Researcher: The target is a FecR protein domain-containing protein from Alphaproteobacteria: MFKKFCLASAMIIVGIVASTAQSLAANPDVGSVTRLENDASIIRAGSEIPLEIGAAIKENDEITSGKDARVEITFTDGTTLRIGENARIGIDEFLYDPDNNVGNAIIGALQGPFRFITGKIGELKNKRIEVKSSLATIGIRGTDFWGGPSQGTYGVFLFEGTIVVFNAQGGRIVSVPGTGVDVDGADKAPAAAEAWGSARAEAALATVTFR

The starting minibinder is: MLNDKKISKVLEKIFDFVEKISKEKGKPLSGDFFDFDDKEFSEENKKEYEKIKKEMKEILKEEK

Modelled complex:
């Protein structure tokens, strides 16, 4: 057993921990997990890390969630991303640089329901805020919106602001709160926006509501 | 990616145009971007709208 140097190891372990903490700070955080229910993970650089409240979020993280899970990520500008169950969401880019009036937020909505609430990044002059799914890209200006599975298709529902939902087949501008669009496939244009009834809207919200 | 940059650029123009028209009309501009009723647009706004539609069609043609 090679553990006969435990006293020296204890002091070395403290020193090593301090060195690794300094190395971890070299890649700045873009947000943190502010609420969490049930199981979720970060996939970072090929490694799966169980998610905990207070966990740092970095660019290129992928969040995965299990059954009945809820995850809230709060970004450095106050932007909020809520993720429901059985989801895969990529944090592809996040830059909030108010001193230069520049902001970028690119979210990959690969699977599952989510709600995106734009923070102060939406107030910047030079901004690019997008959610990309396999079926459509959602361009965002100062919004609160929901995306995910709904009534057998993929739905995008607007609470506030303006979004553009488009794919190779067409595009919709949605700017009336309480309306949403269906995207039935990447090979079909997004459907006309229409008012969602309260039951459909409440079902969508429940997918990203915490207890 | 080159396609992502083209998409982002045209989205910026769409949002700026929609915001301008919405303020001028006092109501939100919403619906099929390629099928807005431009009868009440100024001549400058009609030109801008046609230019943006052309750029969007080009990008949609490049999507597979």
């Amino acid at each position: 057993m090679f553990k006969k140097f435990c006293l020296a190891s204890a002091m070395i372990i403290v020193g090593i921990v301090a060195s690794t903490a300094q190395s971890l700070a070299a890649n700045p955080d873009v947000g943190s997990v502010t609420r969490l229910e049930n199981d979720a993970s970060i996939i970072r650089a090929g490694s799966e890390i169980p998610l905990e409240i207070g966990a740092a979020i970095k660019e290129n993280d992928e969040i995965t969630s299990g059954k009945d899970a809820r995850v809230e990520i709060t970004f450095t500008d106050g932007t909020t991303l809520r993720i429901g169950e059985n989801a895969r969401i990529g944090i592809d880019e996040f830059l909030y640089d108010p001193d230069n009036n520049v902001g970028n937020a690119i979210i990959g909505a690969l699977q599952g329901p989510f709600r995106f609430i734009t923070g102060k990044i939406g107030e910047l002059k030079n901004k690019r805020i997008e959610v990309k799914s396999s079926l459509a890209t959602i361009g965002i200006r100062g919004t609160d919106f929901w995306g995910g599975p709904s009534q057998g298709t993929y739905g995008v529902f607007l609470f506030e602001g303006t979004i553009v939902v488009f794919n190779a087949q067409g595009g919709r501008i949605v700017s009336v709160p309480g309306t949403g669009v269906d995207v039935d496939g990447a090979d079909k244009a997004p459907a006309a926006a229409e008012a969602w009834g309260s039951a459909r809207a409440e079902a969508a919200l429940a997918t990203v509501t915490f207890r | 990616m080159l396609n992502d940059k083209k998409i982002s650029k045209v989205l910026e123009k769409i949002f700026d145009f929609v915001e301008k028209i919405s303020k001028e009309k006092g109501k939100p501009l919403s619906g099929d971007f390629f099928d807005f009723d431009d009868k009440e647009f100024s001549e400058e706004n009609k030109k801008e709208y046609e230019k943006i539609k052309k750029e969007m069609k080009e990008i949609l043609k490049e999507e597979k």

Modeller: Every structure and outcome here comes from computational prediction, not from measurement.

Researcher: The first variant changes the binder's first helix: S to A at position 8, E to S at 12 and I to A at 14. S8 hydrogen-bonds to target R128 and E130, E12 grazes target R141, and I14 rests against target I173. What happens?

Modeller: Together they are expected to hurt. S12 hydrogen-bonds to R141, but A8 keeps only nonpolar contact with R128, A14 loses I173, and binder M56 leaves target F166. The losses may outweigh the new bond. The starting design remains the reference, our best so far.

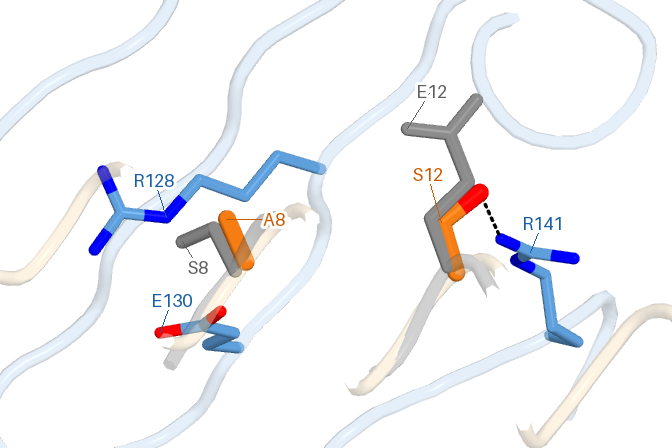
Positions 8 (S to A) and 12 (E to S) near target R128, E130 and R141, with old side chains gray, new ones orange and target residues blue. Only one of the repeated predictions is pictured each time, with dashes for its possible hydrogen bonds; the discussion ignores those that don't recur across predictions.

Researcher: What about D to A at position 32, a loop residue that only brushes target G171 and R172?

Modeller: The predicted effect is negative, so D32 stays. Alanine settles against R172, but removing a negative charge near that arginine may cost more than the contact returns.

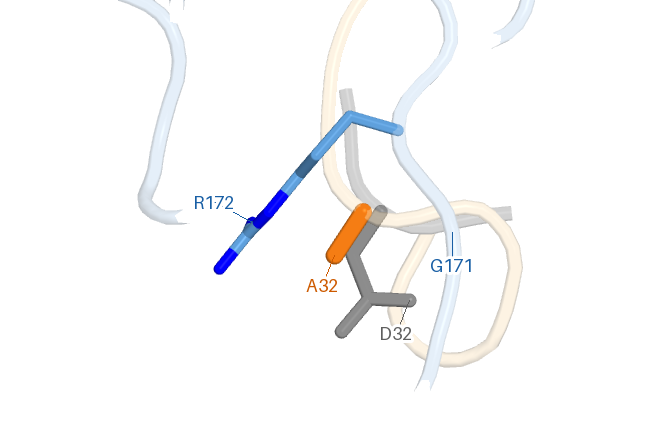
D to A at position 32, beside target G171 and R172.

Researcher: In the second helix, E63 lies against target A168. What does E to R do there?

Modeller: Predicted binding is about the same, and the reference stands. Arginine only skims target T137, F166, N167 and A168, and the sign of the charge seems to matter little.

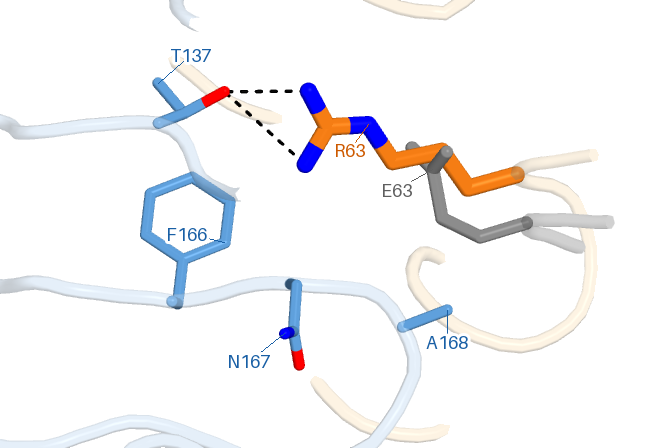
E to R at position 63, with target T137, F166, N167 and A168.

Researcher: Take L to D at position 11, S to L at 30 and D to K at 32. L11 contacts target E130, V164 and F166, S30 hydrogen-bonds to the backbone of target I173 and S175, and D32 is near R172.

Modeller: That set is predicted to weaken binding severely and is dropped. No reliable binding arrangement emerges, so there are no new contacts to read. An acid on a hydrophobic patch, a missing hydroxyl and a lysine near arginine are all plausible causes.

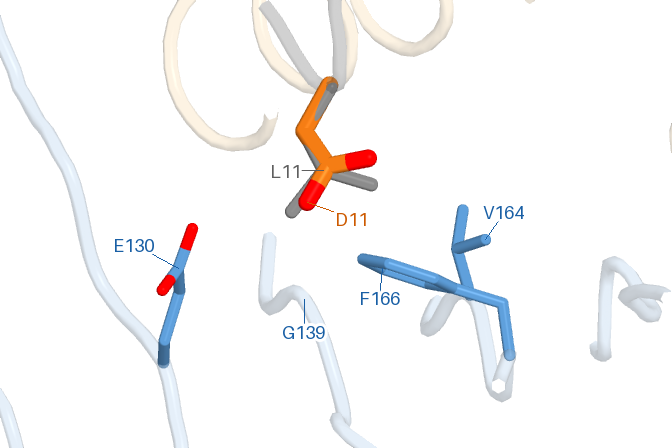
L to D at position 11, with target E130, G139, V164 and F166.

Researcher: And E to Q at position 63, where glutamate meets target A168?

Modeller: The predicted effect is neutral, so the reference is unchanged. Glutamine keeps the A168 contact, which suggests that it needs no charge.

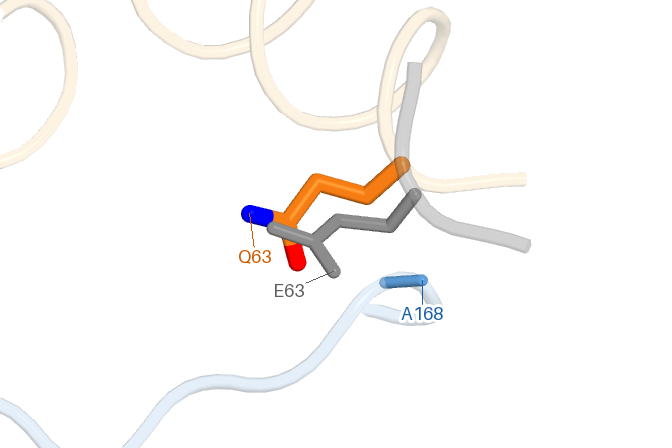
E to Q at position 63, next to target A168.

Researcher: Consider G to M at position 31, D to S at 32 and M to I at 56. G31 forms a backbone hydrogen bond with target I173, D32 grazes target G171 and R172, and M56 leans on target F166.

Modeller: These are predicted to impair binding heavily, and none is kept. M31 retains the backbone bond and S32 hydrogen-bonds to R172, but I56 loses F166. Elsewhere, binder D16 loses its salt bridge to target R141, S30 its bond to S175, and F36 its contact with I173. The loop may be sitting differently, though no single change can be blamed.

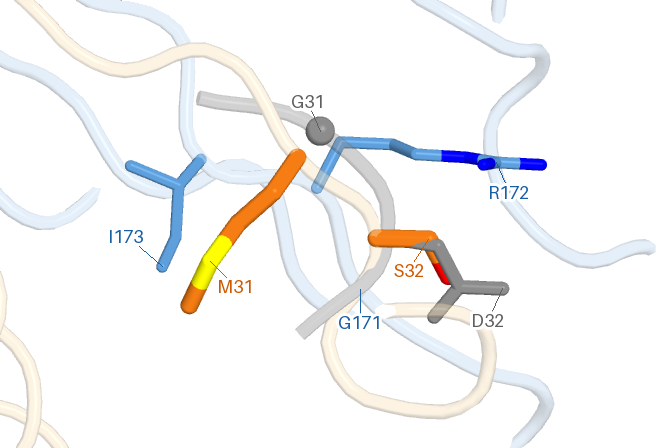
G to M at position 31 and D to S at 32, with target G171, R172 and I173.

Researcher: How about S to A at position 30, G to L at 31 and F to Y at 36? All the original residues touch target I173, and S30 also bonds to S175.

Modeller: The predicted effect is strongly negative, so the reference holds. None of the new residues keeps a lasting contact, and binder S8 loses its bonds to target R128 and E130, suggesting that the whole binder shifts. Glycine may allow a loop shape that leucine resists, but that is not tested separately.

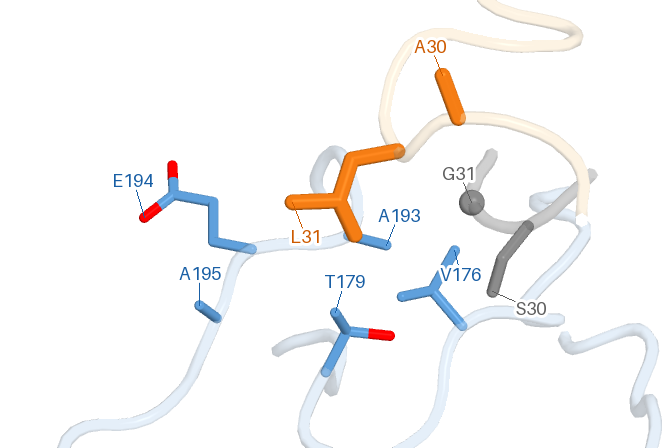
G to L at position 31 and S to A at 30, with the old binder overlaid on the new pose near target V176, T179, A193, E194 and A195.

Researcher: L11 sits against target E130, V164 and F166. What about L to K there?

Modeller: It is predicted to diminish binding, and leucine stays. Lysine forms a salt bridge with E130 and touches G139 and F166, while binder E12 and E19 gain bridges to target R141. However, K11 loses V164, and binder S8 no longer rests on target R128. The new charge pairs probably cannot repay placing a charge on a hydrophobic patch.

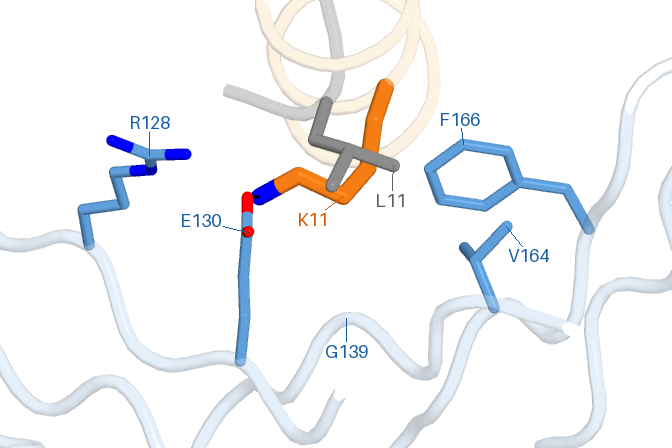
L to K at position 11, with target R128, E130, G139, V164 and F166.

Researcher: What of L to F at position 29, whose backbone hydrogen-bonds to target S175?

Modeller: Little change is predicted, so L29 remains. The bond survives, presumably because it does not involve the side chain, although binder S30 loses its bond to target I173.

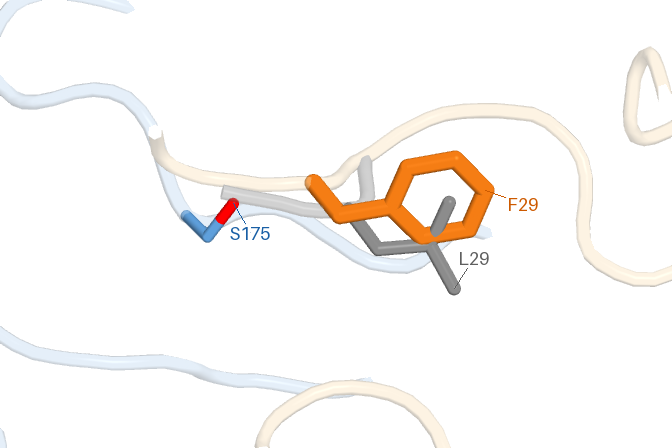
L to F at position 29, beside target S175.

Researcher: Suppose we make L to I at position 11, again on target E130, V164 and F166.

Modeller: Predicted binding stays roughly level, as does the reference. Isoleucine only brushes target E130, T137 and G139. Binder I14 and F33 take up contact with F166 as I7 leaves it, and S30 loses its bonds to the target backbone. Neighbours seem able to compensate when position 11 stays hydrophobic.

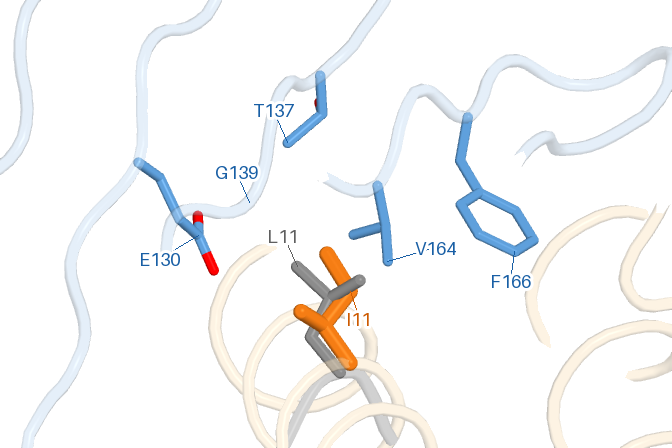
L to I at position 11, with target E130, T137, G139, V164 and F166.

Researcher: Now take F to W at position 15, L to I at 29 and E to R at 63. F15 covers target G139, I140, R141, T162, I163 and V164, L29 bonds to S175, and E63 touches A168.

Modeller: The combination is expected to hurt and is set aside. W15 covers the same residues, I29 keeps its bond, and R63 holds no contact. Binder I7, L11 and I14 lose target F166, E130 and I173 respectively, so the larger ring may displace the helix. Arginine at 63 is neutral alone, which points toward the other changes.

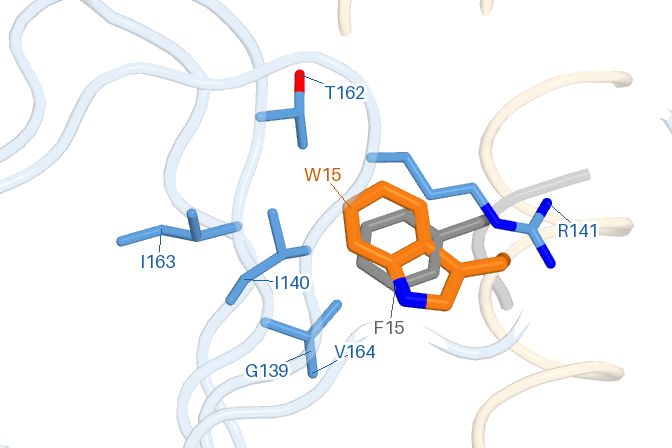
F to W at position 15, over target G139, I140, R141, T162, I163 and V164.

Researcher: What does E to L at position 63 do, in place of glutamate's contact with target A168?

Modeller: It is predicted to strengthen binding greatly, and this variant becomes the reference. Leucine fits against target F166, N167 and A168. Binder L60 gains target G170 and E19 bridges to R141, although S8 loses its hydrogen bonds and I14 leaves I173. Since glutamate, glutamine and arginine fare alike, the likely advantage is a nonpolar side chain covering the surface around F166.

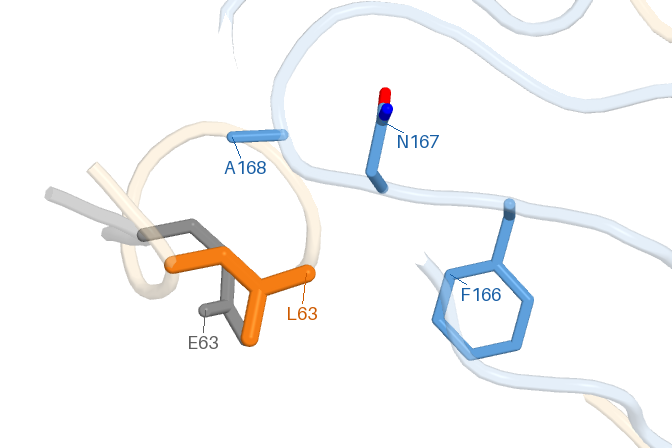
E to L at position 63, with target F166, N167 and A168.

Researcher: On that reference, what about I to Q at position 7, which rests on target F166?

Modeller: This is predicted to improve binding and is carried forward. Glutamine keeps F166 and adds a hydrogen bond to target E130, while binder S8 bonds to the backbone of target K127. The position seems to lie on a boundary, where glutamine's carbons can touch the ring and its amide can reach the acid.

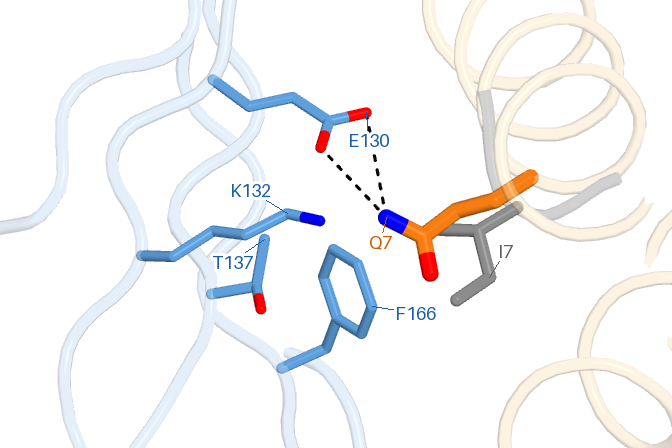
I to Q at position 7, with target E130, K132, T137 and F166.

Researcher: Consider S to A at position 8, F to I at 33 and K to R at 53. S8 bonds to target K127 and touches R128. F33 contacts target I173 and makes a backbone bond with G171, while K53 has no persistent contact.

Modeller: The set is predicted to boost binding, and all three enter the reference. I33 keeps the backbone bond and nestles against G171, R172 and I173, and binder I14 regains I173. A8 retains only R128, and R53 stays off the target. A closer fit at 33 is plausible, but the credit cannot be divided. A8 also appears in the first variant, but here serine has already lost its bonds to R128 and E130.

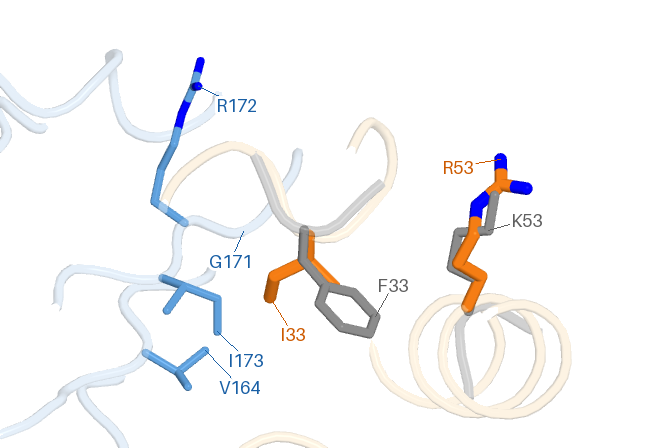
F to I at position 33 and K to R at 53, with target V164, G171, R172 and I173.

Researcher: P28 lies against target S175 and V176. How does P to V fare?

Modeller: It is expected to hurt, so proline stays. Valine touches the same residues, and the contacts do not explain the result. Proline's rigidity may help hold the loop in shape.

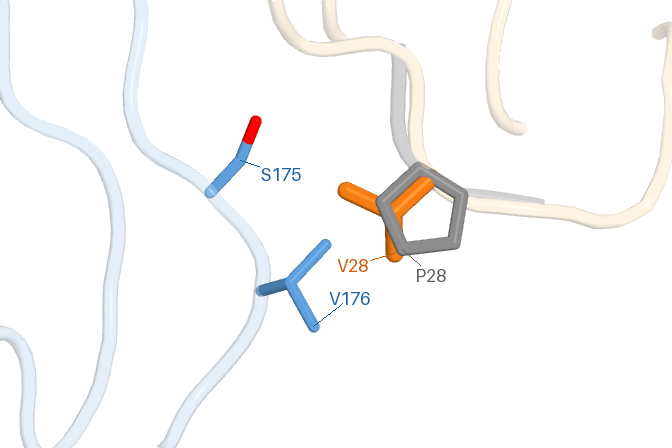
P to V at position 28, beside target S175 and V176.

Researcher: And V to A at position 18, S to R at 30 and I to L at 59? V18 contacts target I173, S30 now only skims target I173, S175 and V176, and I59 grazes target F166.

Modeller: The predicted effect is negative, and none is adopted. R30 rests on V176 and L59 still grazes F166, but A18 hardly reaches I173. Binder I14 also loses I173, and E12 loses salt bridges to target K127 and R141, though D4 gains one to K132. Thinner coverage of I173 may contribute.

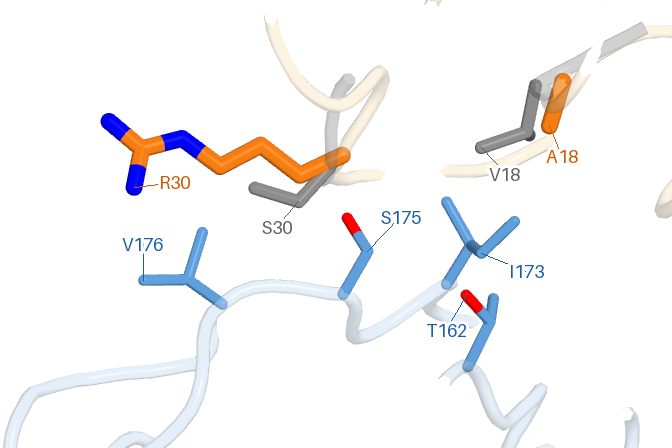
S to R at position 30 and V to A at 18, with target T162, I173, S175 and V176.

Researcher: What about L to V at position 2, E to D at 19 and M to F at 56? L2 has no regular contact, E19 bridges to target R141, and M56 touches target F166.

Modeller: No real shift in binding is predicted, so the reference stands. V2 stays clear of the target, the shorter D19 loses the bridge, and F56 touches F166 and G171. Binder K64 leaves target A168. The gains and losses may cancel, or each may be minor.

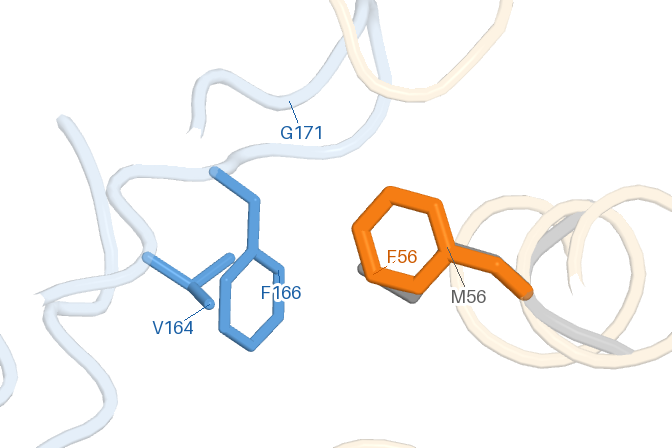
M to F at position 56, with target V164, F166 and G171.

Researcher: What about F to W at position 15 alone, where phenylalanine spans target G139 to R141 and T162 to V164?

Modeller: It is predicted to weaken binding sharply and is not kept. Tryptophan touches the same residues, but binder Q7 loses its bond to target E130, E12 loses its bridge to K127, and D4 moves from R128 to K132. As in the earlier tryptophan variant, contacts along the helix suffer, suggesting that the ring is too bulky.

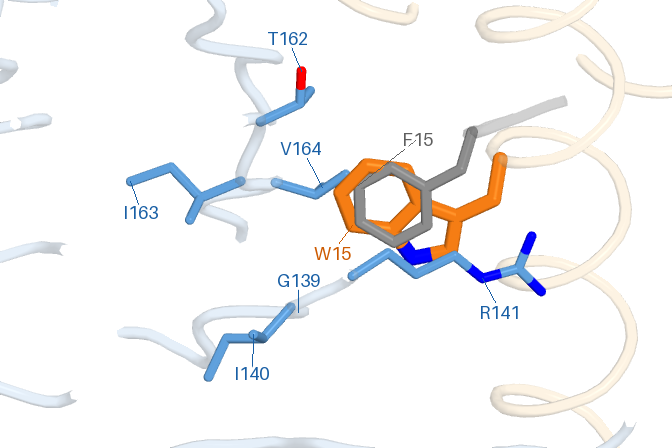
F to W at position 15 alone, with target G139, I140, R141, T162, I163 and V164.

Researcher: Which design is best overall?

Modeller: The one carrying Q7, A8, I33, R53 and L63. Its interface is confidently modelled, and it is predicted to bind far better than the start: MLNDKKQAKVLEKIFDFVEKISKEKGKPLSGDIFDFDDKEFSEENKKEYEKIRKEMKEILKELK

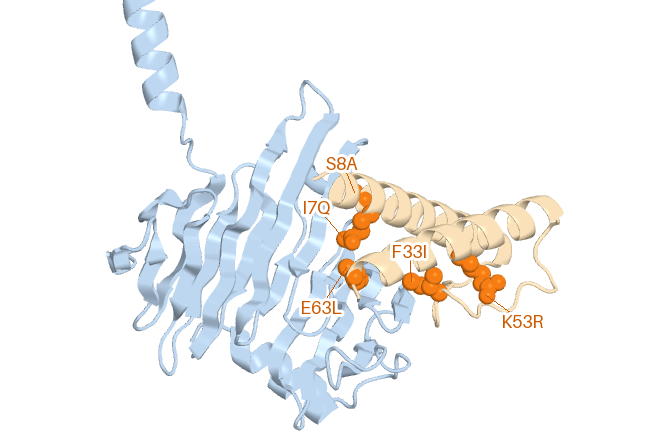
The whole final complex, with the target pale blue, the binder pale orange and side chains that differ from the start as orange spheres.

Researcher: So what does this target want from a binder?

Modeller: The predictions favor hydrophobic coverage of its strands, edged with polar contacts. On the binder, that means phenylalanine at 15 over target G139 to R141 and T162 to V164, and leucine or isoleucine at 11. Leucine at 63 joins M56 and L60 around target F166 to G170, while I14, V18, I33 and F36 cover target I173.

At the edges, they favor glutamine at binder position 7 for target E130, with acids at 12, 16 and 19 facing target R141. The binder's loop does best with P28, G31 and D32 retained, and with backbone bonds from 29, 31 and 33 to target S175, I173 and G171.

They argue against tryptophan at 15, a charge at 11 and a polar side chain at 63. Less certainly, because those changes come in groups, they also disfavor a bulky residue at 31 and alanine at 14 or 18.